# Mutating a nanobody at the surface of ThiS

The target was the sulfur carrier protein ThiS from Pseudomonadota: MPKTEGGGNKLKTENTINIEINTTPFQVAKQSTVESALTEFNAKPPYAVLLNEQFLPNSLYPRTRLTEGDKLEVISAIQGG

The starting binder was a nanobody (VHH): QVQLQESGGGLVQAGGSLRLSCAASGNTSGILLSGWYRQAPGKEREFVASITSNGRTKYADSVKGRFTISRDNAKNTVYLQMNSLKPEDTAVYYCAVLRLEDPEADDFQQYWGQGTQVTVSS

The predicted pose of the binder on its target:
């Protein structure tokens, strides 16, 4: 989990952005991809991803960059578990 | 592999109600998420509502309290009950589903209906 609040400085660091994953605040490095965010979130396949309410096929995870305020929804397809 | 057919659109006065249906046929096992999107002329398609296979629902802020998504699994049909309709709800409404195609490859496919027109007059 990246840290952004180490010194009481009210300025946002230039190296991070704030997103949501499953409605939970999440901080990632600037220019992070959806793929890297899913790895940090420790998403367990099989799952589908919505980016800002739009389906994102897994082939696009490595080339889809996140921006400030993006909302990821990770939807598990695991049945009964 | 999945075909979606919307119905229930039409012309209605502001304050009125409509119920949209989305009937799914073909290989409907493995549908994880069903939902409605809409597109008004000159605007991007926007999310309206969704329901997961375990029944969790989500709504766009602009429709909360007025629209209700539901599902009848026996009929493979998803509904959108639209109450207190406003002229700004005028759009083509599209049904979409997300289906798990290959669990070993984590492969999902999105399927779309052809859309149904909803027109709300003032």

The site centred on target strand residues Tyr47, Ala48, Leu50 and Ile75, bordered by Pro46, Phe55 and Ala77 in loops and Asn58 in a helix. The binder met it through its CDR loops and part of its framework. Nanobody numbering is sequential along the chain.

All structures and changes in binding described here were predicted, not measured. Each variant was built on the current lead and compared with it.

## CDR3 and CDR1 on the strand surface

F108T, placed in the starting design, appeared highly unfavorable to predicted binding. Binder Phe108, in CDR3, had packed against target Tyr47, Ala48, Phe55 and Ala77, and the variant gave no reliable complex. Threonine was probably too small and polar for this patch.

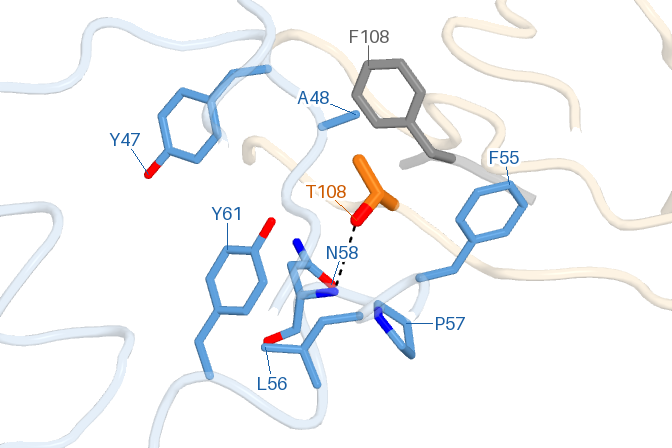
F108T near target Tyr47, Ala48, Phe55 and Asn58, with the old side chain gray, the new one orange and target residues blue. The close-ups each come from a single predicted structure, whose polar contacts are dashed; the text goes by what most predictions agree on, which may be fewer bonds.

The L32F variant was predicted to bind worse. In CDR1, phenylalanine kept the leucine's contact with target Ile75 and also reached Ala77 and Gly80. However, binder Leu33 lost target Ile75 and binder Leu98 lost target Ala48, so the ring may have displaced neighboring packing.

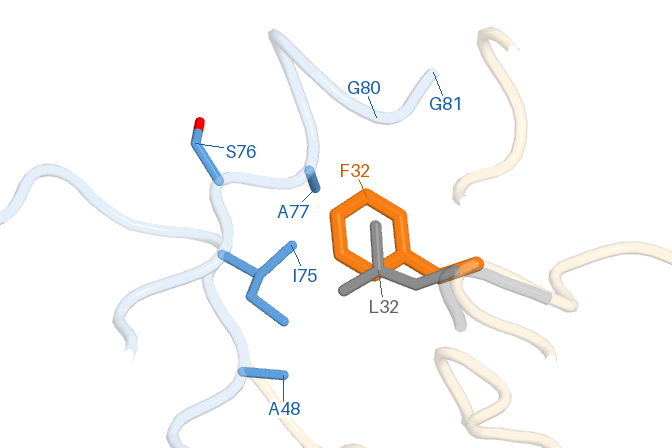
L32F with target Ile75, Ala77 and Gly80.

Computed affinity following F108Y turned out far lower. No dependable pose emerged, although tyrosine only adds a hydroxyl to the ring that had lain against target Ala48 and Phe55. Burying that polar group without a partner may have been costly.

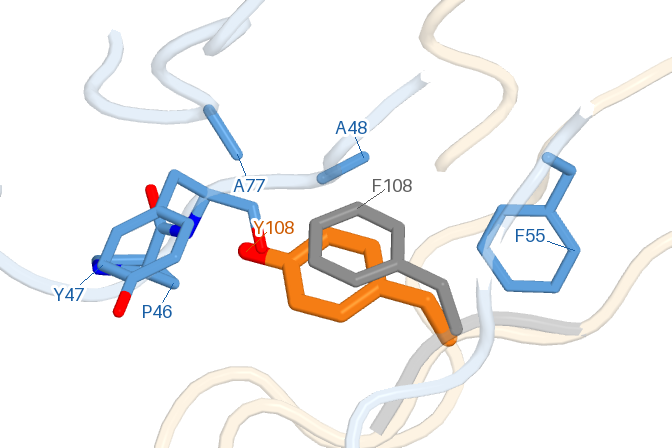
F108Y laid onto the earlier design's pose, with target Tyr47, Ala48, Phe55 and Ala77.

With L33Y, the nanobody likely ranked alongside the current lead. Tyrosine in CDR1 packed on target Leu50 and Ile75, as leucine had. Gains elsewhere, including a salt bridge from binder Arg56 to target Glu73, may have been offset by lost packing on target Ile75 and Ala48 from binder Leu32 and Leu98. Leu33 was retained.

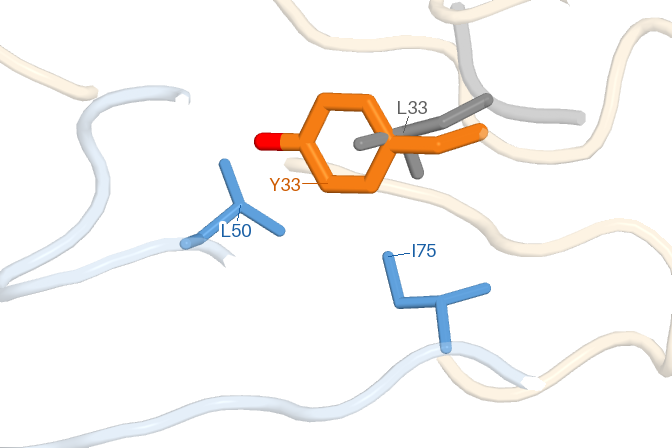
L33Y with target Leu50 and Ile75.

The modelled outcome of L33D was a large loss of target engagement. The complex could not be placed with confidence. Target Leu50 and Ile75 had accommodated leucine or tyrosine, but presumably offered a short, charged side chain nothing in return for shedding its water.

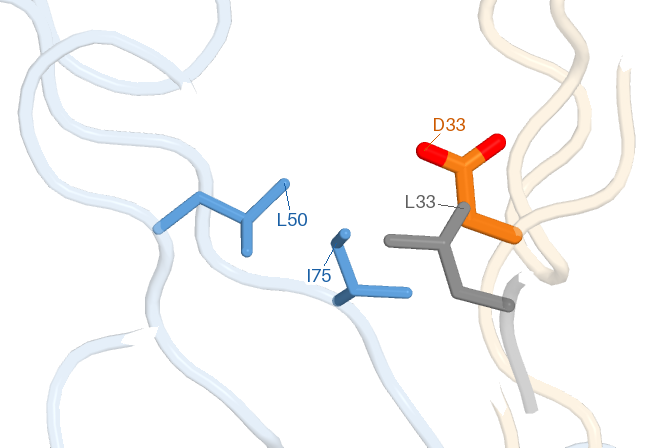
L33D with target Leu50 and Ile75.

## CDR3 around target Phe55 and Pro46

L98W seemed strongly unfavorable to binding in the model. Binder Leu98 had rested on target Ala48 and Phe55, whereas tryptophan yielded no credible pose. The indole is hydrophobic, but was probably too bulky for the space.

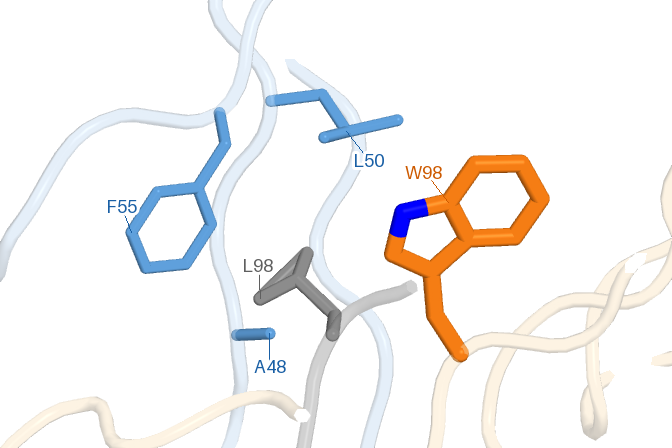
L98W with target Ala48, Leu50 and Phe55.

For D106L, the interface was predicted to bind worse. Binder Asp106 had packed on target Pro46, hydrogen-bonded to the backbone of target Tyr47, and bonded through its own backbone to target Asn58. Leucine kept only the proline contact, and binder Leu98 lost target Ala48. This suggested a need for a polar side chain at 106.

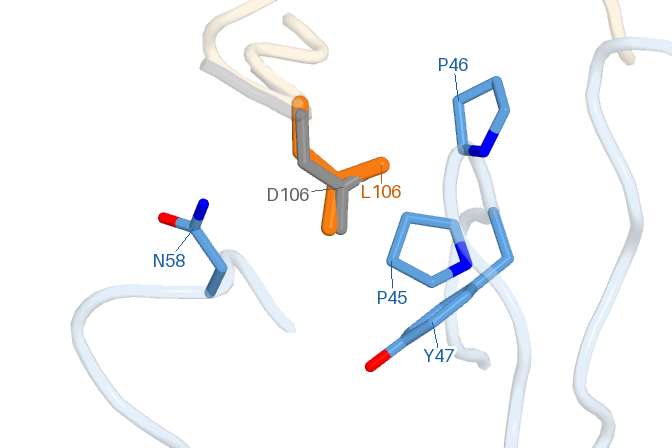
D106L with target Pro46, Tyr47 and Asn58.

Predicted affinity after L98G was much lower, and the binding mode became uncertain. Glycine removes the side chain that had touched target Ala48 and Phe55, probably leaving a cavity and loosening the base of CDR3.

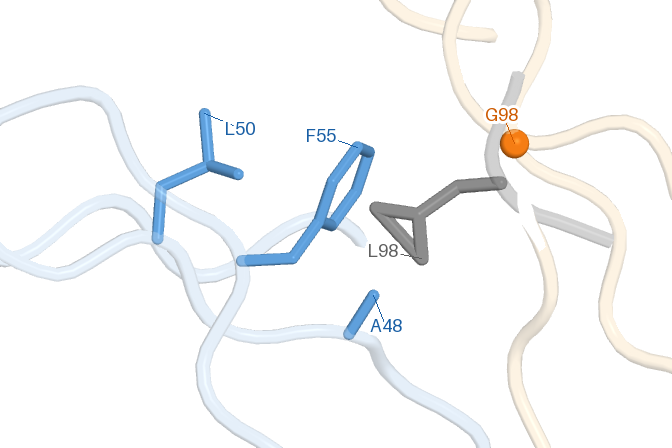
L98G with target Ala48, Leu50 and Phe55.

With L98K, the binder was expected to rank far below the current lead. No trustworthy complex formed. Despite its long aliphatic stem, lysine would bring a charge to the nonpolar spot beside target Ala48 and Phe55, which likely explains the result.

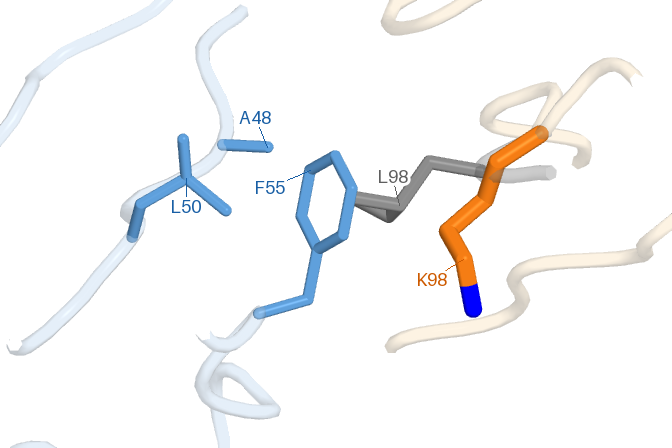
L98K with target Ala48, Leu50 and Phe55.

Q110R produced a large loss in computed engagement. Binder Gln110 had packed on target Phe55, and arginine left the pose unresolved. Arginine can stack on aromatic rings, so the old contact alone did not explain this, though extra length or charge may have interfered.

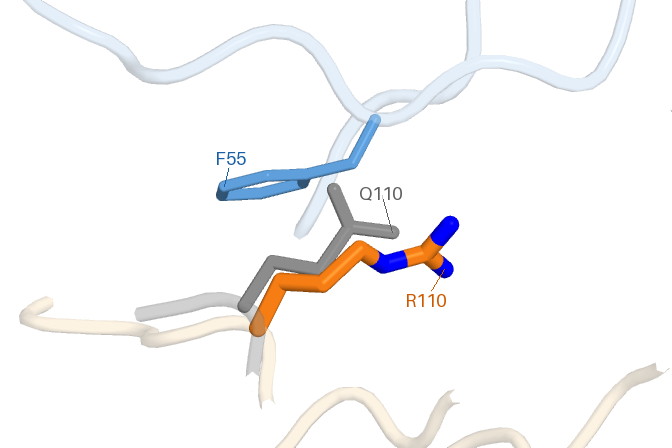
Q110R with target Phe55.

F108H, introduced into the current lead, appeared very unfavorable to predicted binding. It gave no well-defined complex. Histidine keeps a flat ring, but a smaller and more polar one, which probably suited target Ala48, Phe55 and Ala77 poorly.

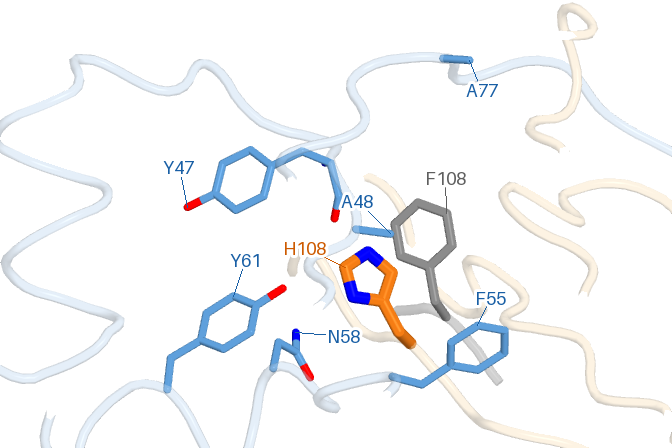
F108H with target Tyr47, Ala48, Phe55 and Ala77.

The L98I variant was predicted to bind better and became the current lead. Isoleucine kept target Phe55 but gave up Ala48, while binder Phe108 gained packing on target Pro46. Moving the branch closer to the backbone, with the same size and hydrophobicity, may have let CDR3 settle more snugly.

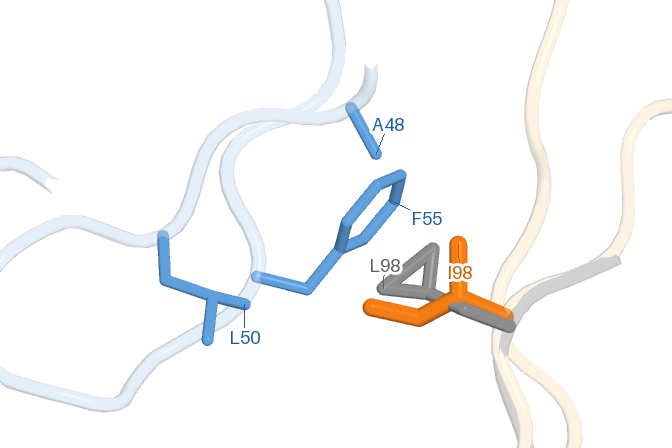
L98I with target Ala48, Leu50 and Phe55.

Computed affinity following F108I was about unchanged, and Phe108 stayed. Isoleucine held target Tyr47, Ala48 and Phe55 but lost Pro46 and Ala77, the latter now touched by binder Leu100. Binder Leu32 also lost target Ile75, and binder Asp106 its bond to target Tyr47. At least alongside Ile98, hydrophobicity seemed to matter more at 108 than aromaticity.

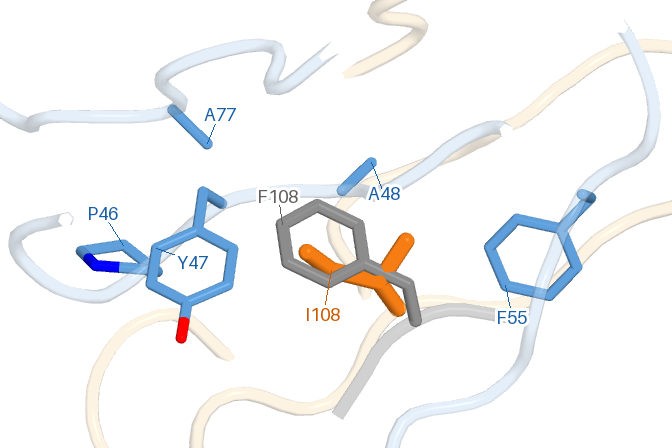
F108I with target Pro46, Tyr47, Ala48, Phe55 and Ala77.

With Q109Y, the nanobody likely ranked above the current lead, and the mutation was carried forward. Tyrosine, like glutamine, only grazed target Phe55, so direct contact did not explain the gain. Elsewhere, binder Leu32 reached target Ser76 and Gly80, and binder Thr52 hydrogen-bonded to the Gly80 backbone, while binder Asp106 lost its bond to target Tyr47. The benefit may have come from a shift in how the loops sat.

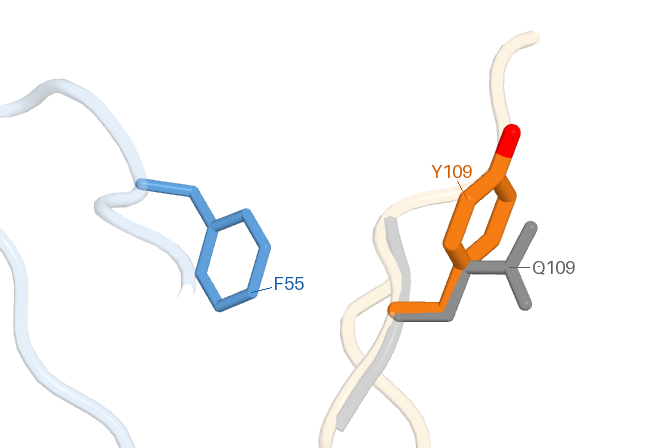
Q109Y with target Phe55.

The predicted outcome of I98S was a severe loss of engagement. Binder Ile98 had packed on target Phe55, and small, polar serine gave no convincing pose. Together with the earlier variants at 98, this pointed to a need for a medium-sized aliphatic side chain.

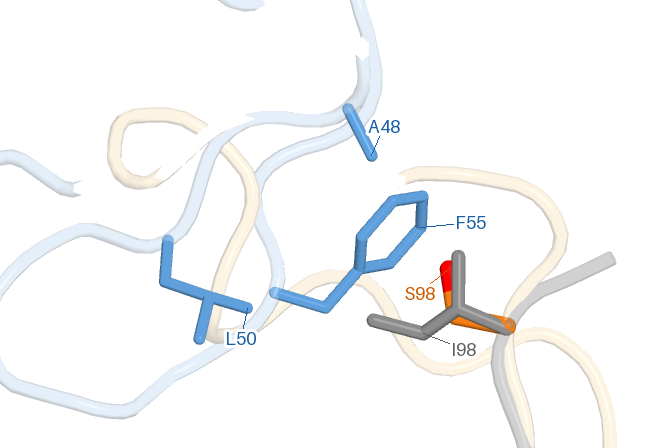
I98S laid onto the earlier design's pose, with target Ala48, Leu50 and Phe55.

D106V seemed highly unfavorable to modelled binding. Valine preserved the aspartate's packing on target Pro45 and Pro46 and its backbone bond to target Asn58. However, binder Ala105 lost its own backbone bond to that asparagine, and binder Leu32 lost target Ser76. A branched, nonpolar residue may have disturbed the loop, although these changes hardly accounted for so large a drop.

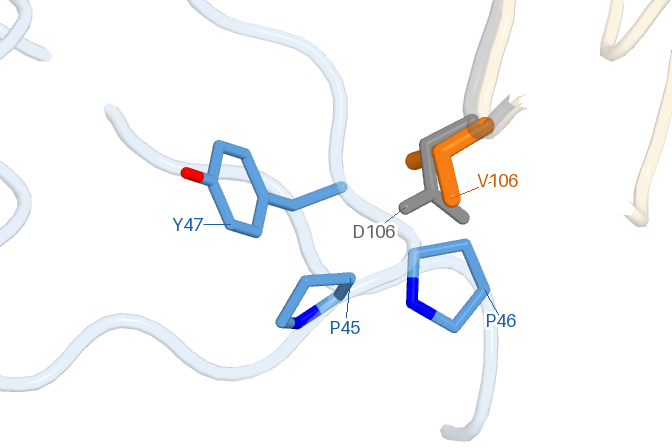
D106V with target Pro45, Pro46 and Tyr47.

The F108S interface was predicted to bind far worse. Serine touched only target Phe55, giving up Pro46, Tyr47, Ala48 and Ala77. Binder Leu100 and Pro103 picked up target Pro46, but binder Leu32 and Thr52 lost target Gly80. Such rearrangement apparently could not replace a sizeable hydrophobic side chain at 108.

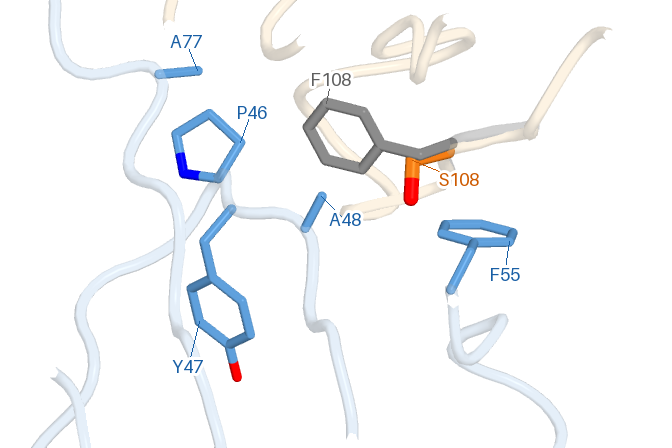
F108S with target Pro46, Tyr47, Ala48, Phe55 and Ala77.

## CDR2 and CDR3 at the rim of the site

Expected affinity following R56L turned out lower. In the current lead, binder Arg56 in CDR2 formed a salt bridge with target Glu73 and a hydrogen bond to the backbone of target Gly81. Leucine can do neither and made no lasting contact. Binder Leu32 and Thr52 also released target Gly80, suggesting that arginine had helped hold the target's tail.

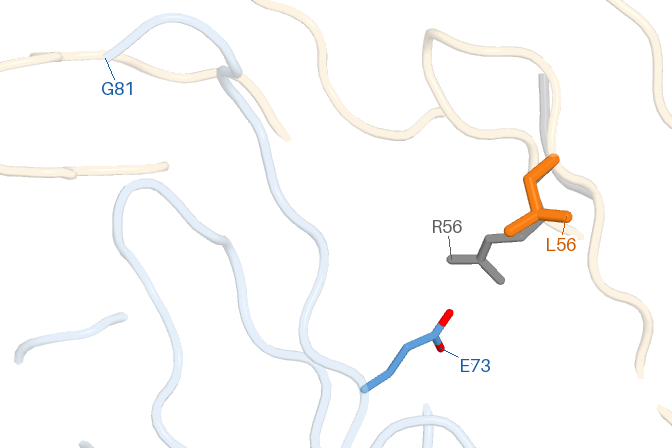
R56L with target Glu73 and Gly81.

With D106N, the binder was predicted to rank above the current lead, and the mutation was kept. Asparagine gave up packing on target Pro45 and Pro46, retained the backbone bond to target Asn58, and restored the hydrogen bond to the backbone of target Tyr47. Binder Leu100 now covered target Pro46. A neutral amide may satisfy the target backbone at a lower desolvation cost than aspartate, which leucine and valine could not do.

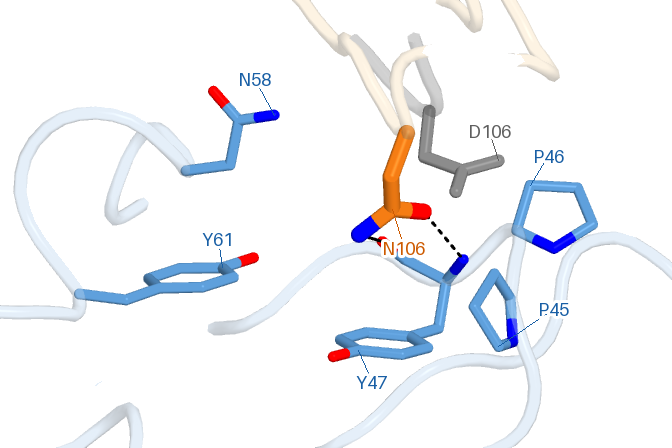
D106N with target Pro45, Pro46, Tyr47 and Asn58.

## The interface as a whole

The best design carried L98I, Q109Y and D106N. It had a confidently modelled interface and was predicted to bind far better than the start: QVQLQESGGGLVQAGGSLRLSCAASGNTSGILLSGWYRQAPGKEREFVASITSNGRTKYADSVKGRFTISRDNAKNTVYLQMNSLKPEDTAVYYCAVIRLEDPEANDFYQYWGQGTQVTVSS

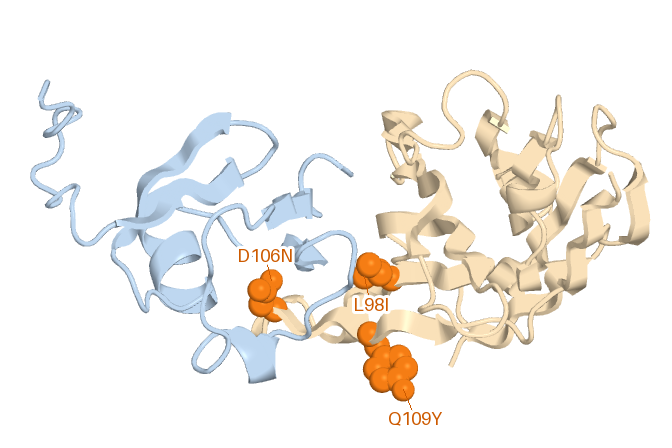
The whole final complex, with the target pale blue, the binder pale orange and side chains that differ from the start as orange spheres.

The predictions favored a hydrophobic center over target Tyr47, Ala48 and Phe55, supplied by phenylalanine or isoleucine at binder 108 and a medium aliphatic residue, preferably isoleucine, at 98. Over target Leu50 and Ile75, they accepted leucine or tyrosine at binder 33 and preferred leucine to phenylalanine at 32. Tyrosine was favored at binder 109, apparently indirectly.

At the rim, they favored polar partners: asparagine at binder 106 for the target Tyr47 backbone, and arginine over leucine at binder 56, near target Glu73. In the final model, binder Lys58 paired with that glutamate, while binder Thr52, Ser53 and Asn54 hydrogen-bonded to the backbone of the target's tail around Gly80.

The predictions disfavored polar side chains at binder 108, tiny, charged or oversized ones at 98, aspartate at 33, arginine at 110, and aliphatic residues at 106.